Nanobody substitutions against a putative glycosyl transferase domain

The starting design is a 122-residue nanobody with no confidently predicted position on its target, a putative glycosyl transferase domain protein from Chroococcales. The target sequence may cover just one domain. Every structure and every verdict on binding here comes from computation, not experiment.

Target sequence: MPSKIQVLLASGRAIIASVPAAGTAARAIERSGGGLVVNPEDPEALATAILKLYKNPDLANILGEKGRQYAEENYAFEKTLDQYEKLFSQVIS

Starting nanobody: QVQLQESGGGLVQAGGSLRLSCAASGTTISRYWTGWYRQAPGKEREFVATITTDGSTYYADSVKGRFTISRDNAKNTVYLQMNSLKPEDTAVYYCAVYPLIIRRGGGYTTYWGQGTQVTVSS

Backbone model:
Amino acid sequence: MPSKIQVLLASGRAIIASVPAAGTAARAIERSGGGLVVNPEDPEALATAILKLYKNPDLANILGEKGRQYAEENYAFEKTLDQYEKLFSQVIS
Amino acid sequence: QVQLQESGGGLVQAGGSLRLSCAASGTTISRYWTGWYRQAPGKEREFVATITTDGSTYYADSVKGRFTISRDNAKNTVYLQMNSLKPEDTAVYYCAVYPLIIRRGGGYTTYWGQGTQVTVSS
């Protein structure tokens, strides 16, 4: 889940994430400004978030741009590579 | 309870300037994206400007270069400086606070002020 959030933020598209508000994914989206967070199992909130972005395309573009900028600053290739190298180093040996 | 109070609207001649203020209570606006929208008679409400939590600013193309959004955290207030005003800027201007976390129970999304009228005469 967290690595999918990093990739989605880097895409430059606004995100609607159905994740717990207290979780790390919600914090990342809120810190980045790259999307909207709705609680899981809440179709009314999801519909509201979709309509908000549909009716406010300038907002959607700003969210996408902020998410990309955040990903570039915080998930830069070397930082991401270091995390993946640590994770995968034992698989290679 | 979040409350937003706009002020600074009025009648101004084309080419003139106005400064709108949006004083907030019940929240700390620096923790949220905030901005301005406007609605002219017979038109949909449209985006004008946003200031994000890190202070980045964004503008609709129609106002870019003429309008400046800013925030005074000590006064819990967002401003819209409007220069080189045109008759097409005539609208009710609304302050907005938008949390990025949308919660159940209708505590979603955008909090709006009551609006302040801006009228630009030719």
């Amino acid at each position: 889940m967290p690595s999918k959030i990093q990739v989605l933020l880097a895409s430059g598209r606004a995100i609607i994430a159905s994740v717990p508000a207290a979780g790390t994914a919600a914090r990342a989206i809120e810190r980045s400004g790259g999307g909207l967070v709705v609680n899981p199992e809440d179709p009314e909130a999801l519909a509201t978030a979709i309509l908000k972005l549909y009716k406010n395309p300038d907002l959607a573009n700003i969210l996408g741009e902020k998410g990309r900028q955040y990903a570039e600053e915080n998930y830069a290739f070397e930082k991401t590579l270091d995390q993946y190298e640590k994770l995968f180093s034992q698989v290679i040996s | 309870q979040v409350q937003l109070q706009e002020s600074g609207g009025g009648l101004v001649q084309a080419g003139g300037s106005l400064r709108l203020s949006c004083a907030a209570s019940g929240t700390t606006i620096s923790r949220y994206w905030t901005g301005w929208y406007r609605q002219a008679p017979g038109k949909e409400r449209e985006f004008v400007a946003t200031i994000t939590t890190d202070g980045s600013t964004y503008y609709a193309d129609s106002v870019k270069g003429r309008f400046t959004i800013s925030r005074d955290n000590a006064k819990n207030t967002v401003y819209l400086q409007m220069n080189s005003l045109k008759p097409e800027d005539t609208a009710v201007y609304y302050c907005a606070v938008y949390p990025l976390i949308i919660r159940r129970g209708g505590g979603y999304t955008t909090y709006w002020g009551q609006g302040t009228q801006v009228t630009v005469s030719s």

Residues are numbered sequentially along each chain, not by an antibody scheme. Each mutant is made from and compared with the reference, the best design so far, which is initially the starting nanobody.

Will W33I/Y58W let the binder engage the target more strongly in the model? Prediction: no, less strongly. The binder trades an aromatic ring for a branched aliphatic side chain in CDR1 and gains a larger ring in CDR2. Neither design settles in a definite position, so contacts cannot explain the drop.

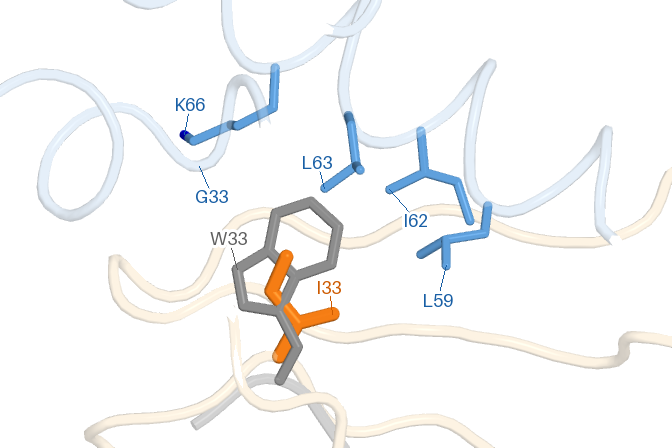
W33I near target Gly33, Leu59, Ile62, Leu63 and Lys66, with the old side chain gray, the new one orange and target residues blue. These views use one predicted model apiece and draw its polar contacts as dashes; the discussion ignores those that don't recur across predictions.

Does P99N/L100I confer improved computed recognition of the target? Prediction: no, recognition worsens. In CDR3, asparagine removes proline's backbone constraint and isoleucine moves a branch closer to the main chain. The binder's placement remains uncertain, as does the cause.

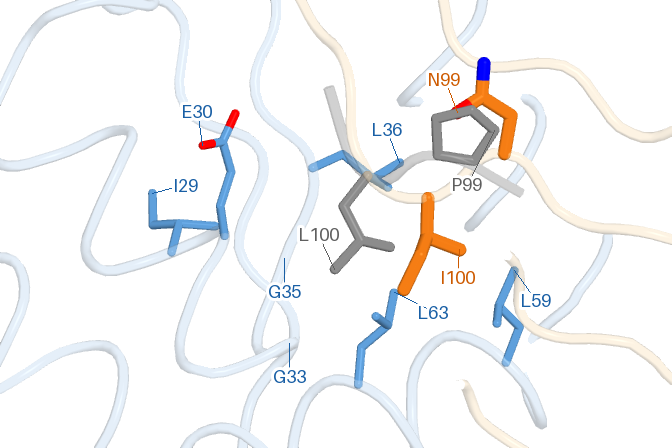
P99N/L100I near target Ile29, Glu30, Leu36, Leu59 and Leu63.

Does T52D/P99S bring about stronger modelled binding than that of the reference? Prediction: no, binding weakens. CDR2 gains a negative charge and CDR3 again loses its proline, with no reliable interface emerging. Both mutants lacking binder Pro99 fare worse, but each carries another substitution.

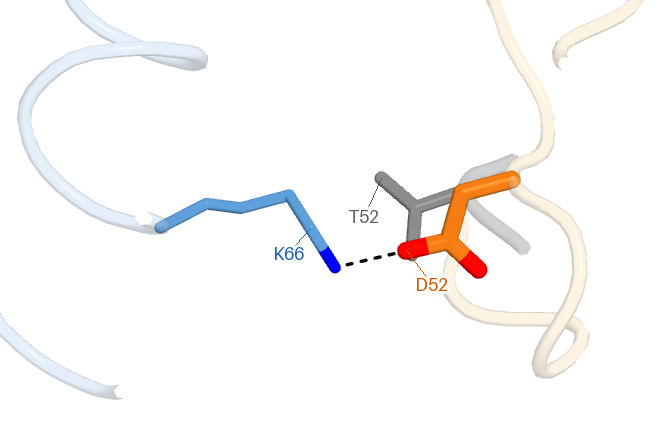
T52D beside target Lys66.

Will T109Q let the modelled binder engage the target more strongly? Prediction: no, about as strongly. A longer polar side chain at this CDR3 position leaves the docking unresolved.

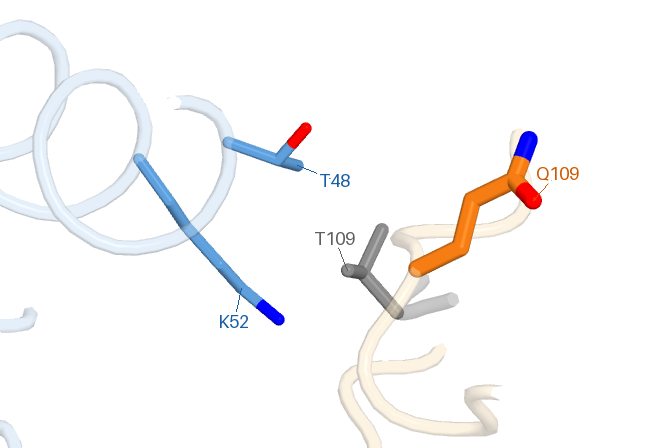
T109Q near target Thr48 and Lys52.

Does W33Y/T109G confer improved recognition in the model? Prediction: yes, recognition improves. The binder now docks in a defined way. Its Tyr33 lies against target Gly33 and Leu63 and hydrogen-bonds to the Gly33 backbone, while its Gly109 only grazes target Thr48 and Lys52.

Tyrosine plausibly suits this spot because its ring covers nonpolar surface while its hydroxyl can reach the backbone. Glycine may also relieve crowding, so the credit is shared. This mutant becomes the reference.

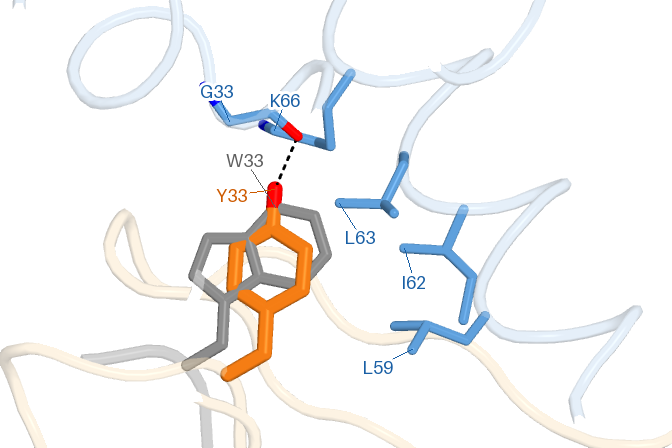
W33Y among target Gly33, Leu59, Ile62, Leu63 and Lys66.

Does Y33E/Y108M bring about stronger computed binding than the reference? Prediction: no, binding weakens greatly. The defined docking disappears. Binder Tyr33 had held the patch around target Gly33, while Tyr108 in CDR3 had hydrogen-bonded to target Asp42 and rested on Ala45 and Thr48. Glutamate seems poorly suited to a nonpolar patch, and methionine lacks tyrosine's hydroxyl, but their effects cannot be separated.

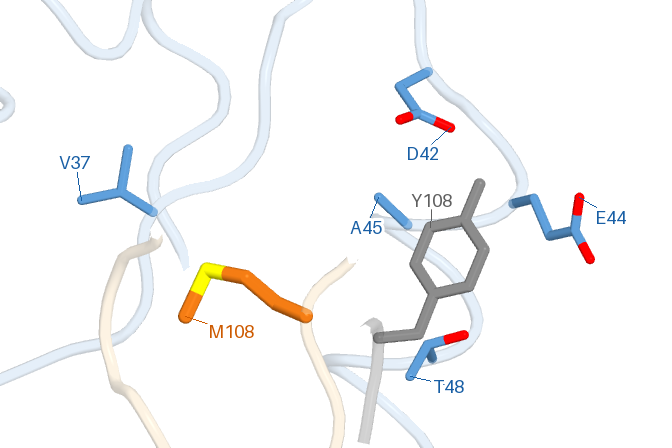
Y108M near target Asp42, Glu44, Ala45 and Thr48, with the mutant overlaid on the earlier design's pose.

Will Y98H let the binder engage the target more strongly in the model? Prediction: yes, more strongly. In CDR3, Tyr98 lay against target Lys52 and Leu59, whereas His98 keeps only Leu59. The backbone of binder Gly109 gains a hydrogen bond to target Lys52, and binder Tyr37 loses one to target Asn56.

The gain belongs to this lone substitution. The smaller ring may let the loop settle better around the lysine. His98 is carried forward.

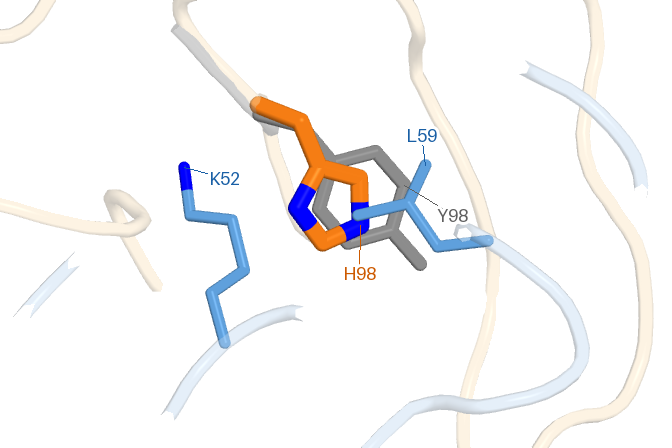
Y98H beside target Lys52 and Leu59.

Does P99L/Y108D confer improved computed recognition? Prediction: no; recognition is essentially unaffected. Binder Pro99 had a backbone hydrogen bond to target Lys52, while Leu99 merely brushes Leu36 and Lys52. Binder position 108, which by now only skimmed target Thr48, makes a backbone hydrogen bond to Lys52 as aspartate. The lysine changes partners, which may explain the even result.

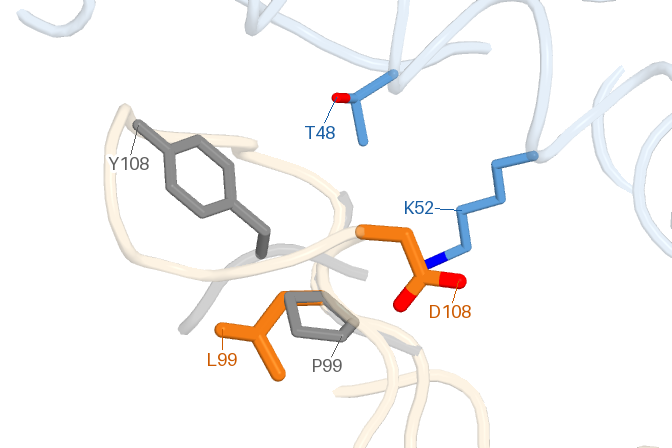
P99L/Y108D near target Thr48 and Lys52, with the old binder overlaid on the new pose.

Does Y33W/T52R bring about stronger modelled binding than the reference? Prediction: no, binding weakens sharply. The mutant has no dependable placement. Binder Tyr33 had bonded to the target's Gly33 backbone and covered Ile62 and Leu63, and binder Thr52 had rested on target Lys66. Tryptophan removes the hydroxyl, and arginine puts a bulky positive group near a lysine. Either could be responsible.

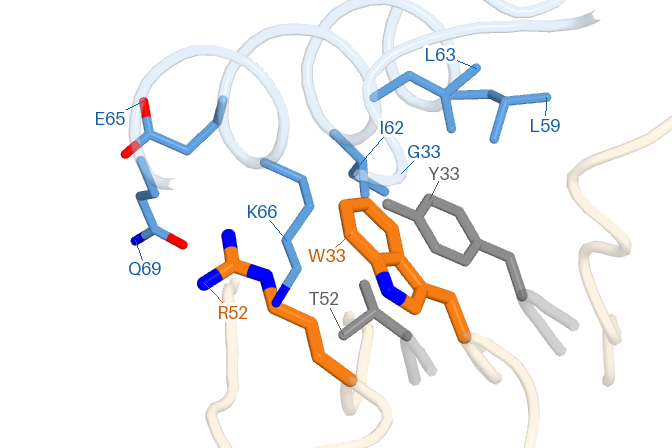
Y33W/T52R near target Gly33, Ile62, Leu63, Glu65 and Lys66.

Will Y32H/Y108D let the modelled binder engage the target more strongly? Prediction: yes, more strongly. Binder position 32, in CDR1, makes no lasting contact before or after. Asp108 lightly touches target Thr48, as the tyrosine did, and now Lys52 too. Elsewhere, binder His98 gains a hydrogen bond to target Lys52 as Pro99 loses its own, Tyr33 reaches target Leu59, and Leu100 meets target Glu30.

The benefit therefore looks indirect. Y108D brought no net gain alongside P99L, so it cannot simply take the credit. Both substitutions join the reference.

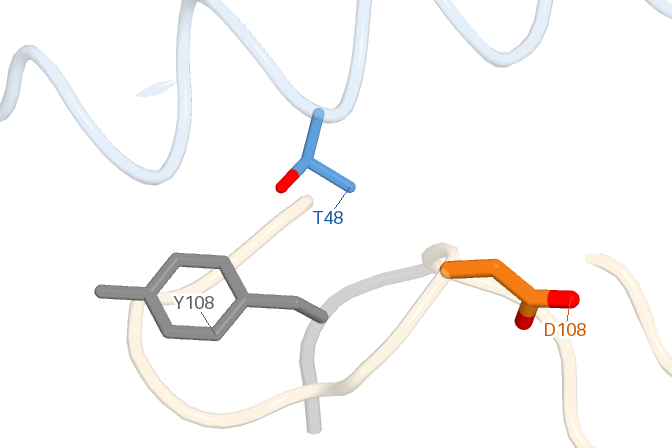
Y108D near target Thr48, with the old binder overlaid on the new pose.

Does L100P/D108G confer improved recognition in the model? Prediction: no; recognition stays about the same. Like leucine, binder Pro100 rests on target Glu30 and hydrogen-bonds backbone to backbone with Val37, presumably through its carbonyl, since proline has no amide hydrogen. Gly108 grazes target Thr48 and Lys52 as aspartate did. Gains and losses elsewhere appear to balance, and the charge at 108 seems dispensable here.

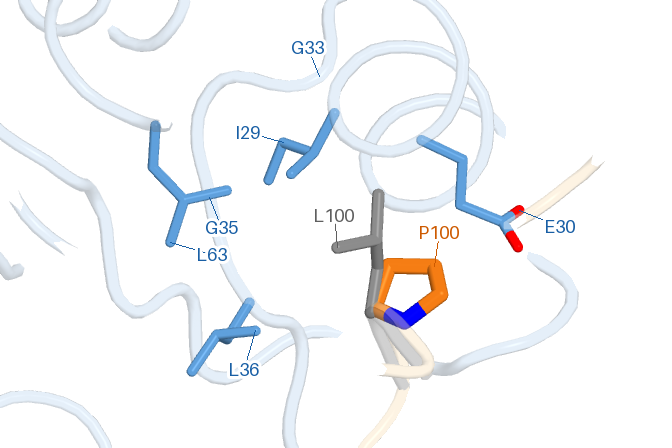
L100P near target Ile29, Glu30, Gly33, Leu36 and Leu63.

Does L100M/G106Q bring about stronger computed binding than the reference? Prediction: yes, stronger binding results. Binder Met100 keeps leucine's contact with target Glu30 and its backbone bond to Val37, and adds packing against Ile29 and Val37. Position 106, also in CDR3, stays free of steady contact. Binder Ile102 exchanges target Val38 for Ala49, and Tyr33 lets go of target Leu59.

Methionine's long, flexible side chain may fit between the target's helix and strand, though Gln106 could also shape the loop. This mutant is the new reference.

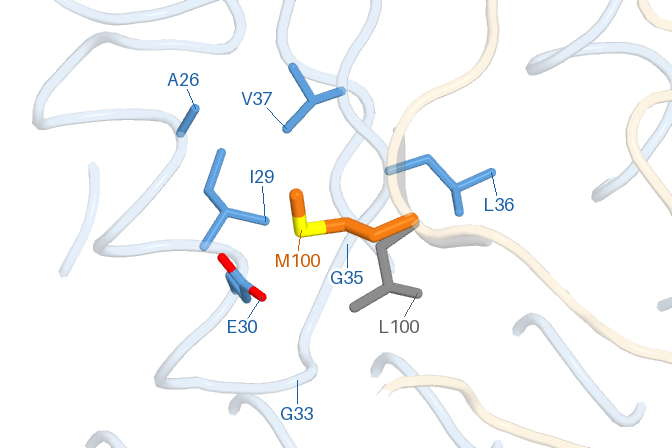
L100M among target Ala26, Ile29, Glu30, Leu36 and Val37.

Will R103I/G109E let the binder engage the target more strongly in the model? Prediction: no, far less strongly. CDR3 position 103 stays marginal, brushing target Ala45 as arginine and also Asn39 and Asp42 as isoleucine. Binder Glu109 leans on target Thr48 but forfeits glycine's backbone hydrogen bond to Lys52. Binder His98 and Thr110 lose their bonds to that lysine too, although Pro99 regains one. A side chain at 109 may disturb this arrangement, with no salt bridge to compensate.

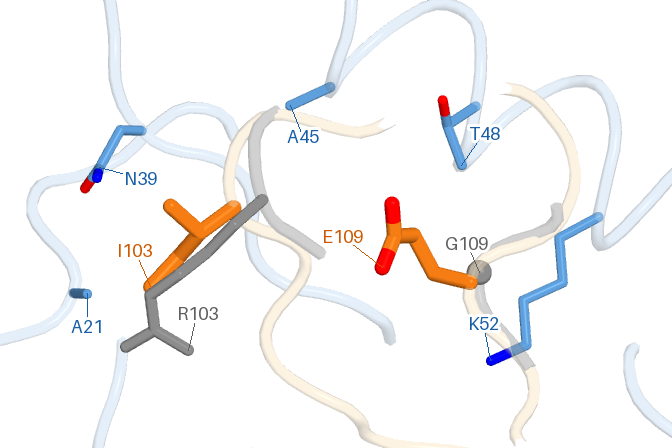
R103I/G109E near target Asn39, Ala45, Thr48 and Lys52.

Does Y33D/Y58L confer improved computed recognition? Prediction: no, recognition worsens. Binder Asp33 forms a salt bridge with target Lys66 but abandons tyrosine's backbone partner and nonpolar patch. Binder Leu58 touches only target Ile62, where tyrosine also covered Glu65 and Lys66. Binder Asp54 and Ser56 lose their bonds to Lys66, so the new bridge seems to replace existing interactions while packing shrinks.

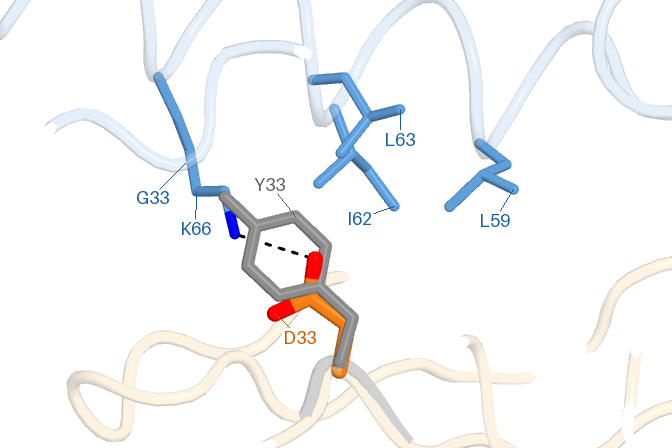
Y33D among target Gly33, Leu59, Ile62, Leu63 and Lys66.

Does Y58E/I102E bring about stronger modelled binding than the reference? Prediction: no, binding is far weaker. No reliable docking survives. Binder Tyr58 had lain along the target helix bearing Ile62, Glu65 and Lys66. Binder Ile102 had nestled against target Leu36, Ala45, Thr48 and Ala49, with its backbone bonded to Val37. Burying a charge in that largely nonpolar site is probably costly, and Glu58 may also repel target Glu65.

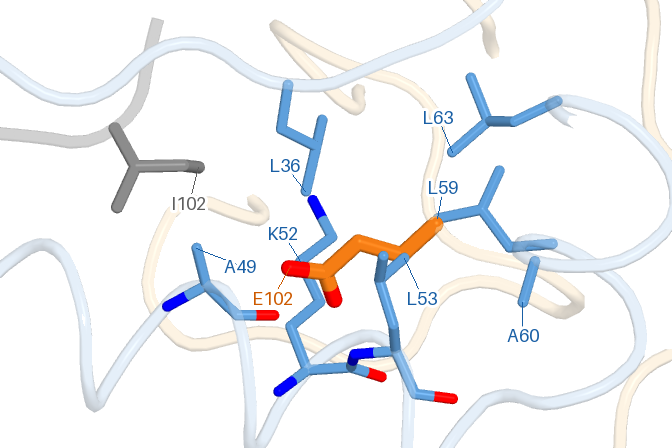
I102E near target Leu36, Ala49, Lys52 and Leu53, with the mutant overlaid on the earlier design's pose.

Will S56D/D108R let the modelled binder engage the target more strongly? Prediction: no, much less strongly. In CDR2, Asp56 turns serine's hydrogen bond to target Lys66 into a salt bridge. Binder Arg108 still skims target Thr48 but no longer Lys52. Meanwhile binder Arg31 loses its salt bridge to target Glu30, His98 its bond to Lys52, and Ile102 its contact with Leu36. Repulsion between Arg108 and target Lys52 might shift the loop, but this is not tested alone.

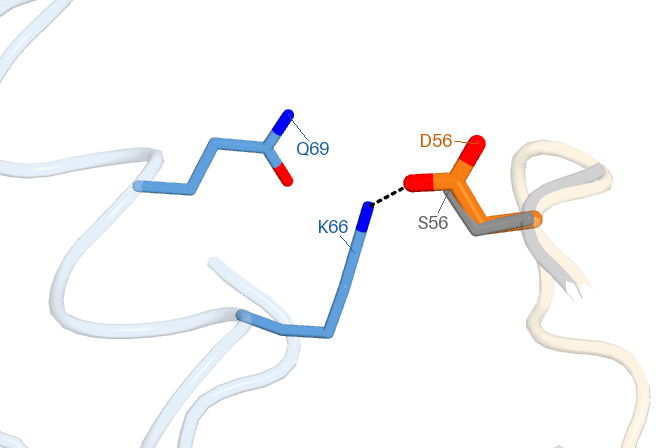
S56D beside target Lys66 and Gln69.

Does Y33W/R104K confer improved recognition in the model? Prediction: no, recognition worsens greatly. Binder Trp33 spreads more widely than tyrosine, adding target Leu59 and Lys66, yet lacks the hydrogen bond to Gly33. In CDR3, Lys104 still touches target Asp42 and Glu44 but loses arginine's salt bridges to them. Binder Arg31 also parts from target Glu30. Broader packing apparently cannot make up for these polar losses.

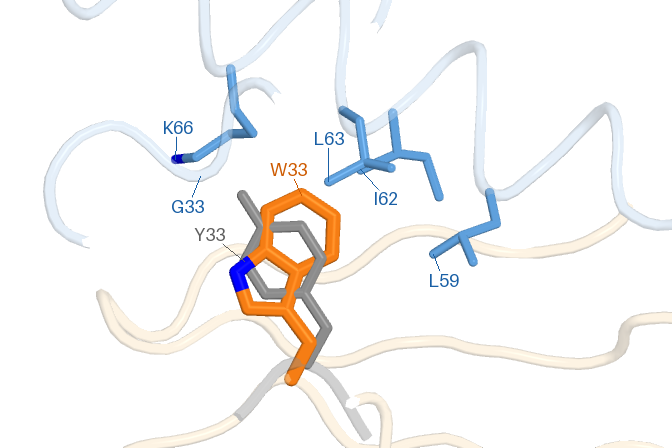
Y33W among target Gly33, Leu59, Ile62, Leu63 and Lys66.

Does G105N bring about stronger computed binding than the reference? Prediction: no; binding roughly matches the reference. Glycine and asparagine alike only graze target Glu44, suggesting that this CDR3 position lies at the interface's rim.

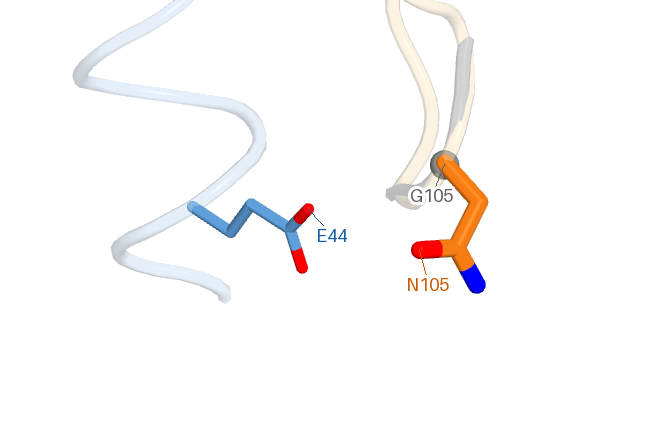
G105N near target Glu44.

Will G107Q/T110R let the binder engage the target more strongly in the model? Prediction: no, far less strongly. In CDR3, Gln107 loses glycine's faint contact with target Thr48. Binder Arg110 hydrogen-bonds to target Asn56 and lies against Lys52, giving up threonine's bond to it. Binder Pro99 regains a bond to that lysine, but His98 loses its own, and Arg31 and Ile102 lose target Glu30 and Leu36 respectively. A large cation beside Lys52 may unsettle the loop, as might replacing a flexible glycine.

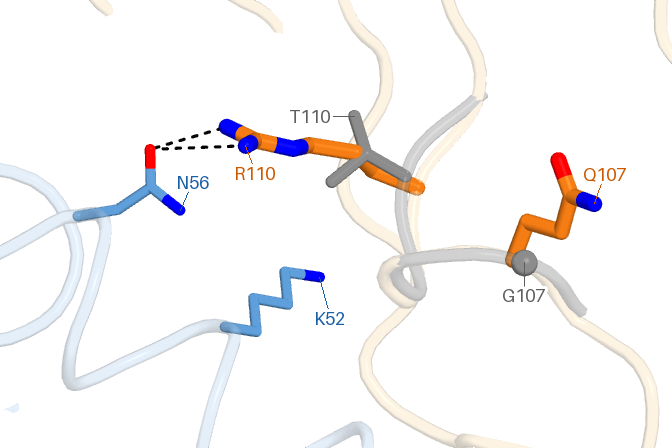
G107Q/T110R near target Lys52 and Asn56.

The best design overall carries Y32H/W33Y/Y98H/L100M/G106Q/Y108D/T109G. It has a confidently modelled interface and is predicted to bind far better than the starting nanobody.

Final nanobody: QVQLQESGGGLVQAGGSLRLSCAASGTTISRHYTGWYRQAPGKEREFVATITTDGSTYYADSVKGRFTISRDNAKNTVYLQMNSLKPEDTAVYYCAVHPMIIRRGQGDGTYWGQGTQVTVSS

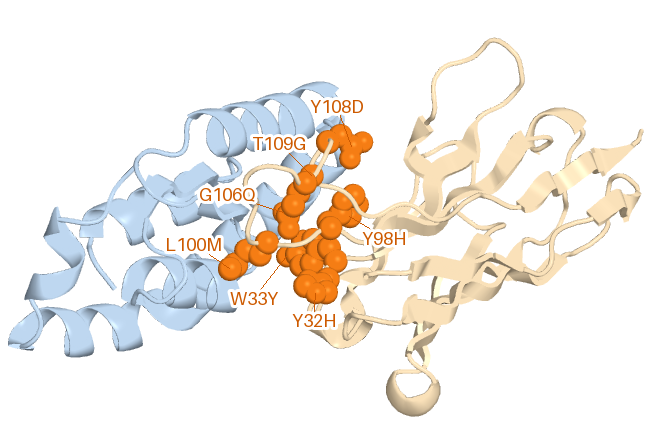
The whole final complex, with the target pale blue, the binder pale orange and side chains that differ from the start as orange spheres.

The predictions favor a CDR3 whose backbone pairs with the target strand at Val37, flanked by nonpolar side chains: methionine at binder position 100, toward target Ile29, and isoleucine at 102, toward Leu36 and Ala49. Around target Lys52 they favor compact hydrogen-bonding partners, namely binder His98, Thr110 and the backbone of Gly109. Binder Arg104 suits target Asp42 and Glu44, and binder Arg31 suits target Glu30.

At binder position 33 they favor tyrosine, which combines packing with a bond to the target's Gly33 backbone. Binder Tyr58, Thr50 and framework Phe47 cover target Ile62, while binder Thr52, Asp54 and Ser56 gather around target Lys66. Binder position 105 looks tolerant, and 108 accepts aspartate or glycine.

Most of the cautions rest on paired substitutions. The predictions argue against acidic side chains at binder positions 33, 58, 102 and 109, tryptophan at 33, lysine at 104, and arginine at 52, 108 or 110, near the target's lysines. They also favor preserving existing bonds and packing over adding a salt bridge at their expense.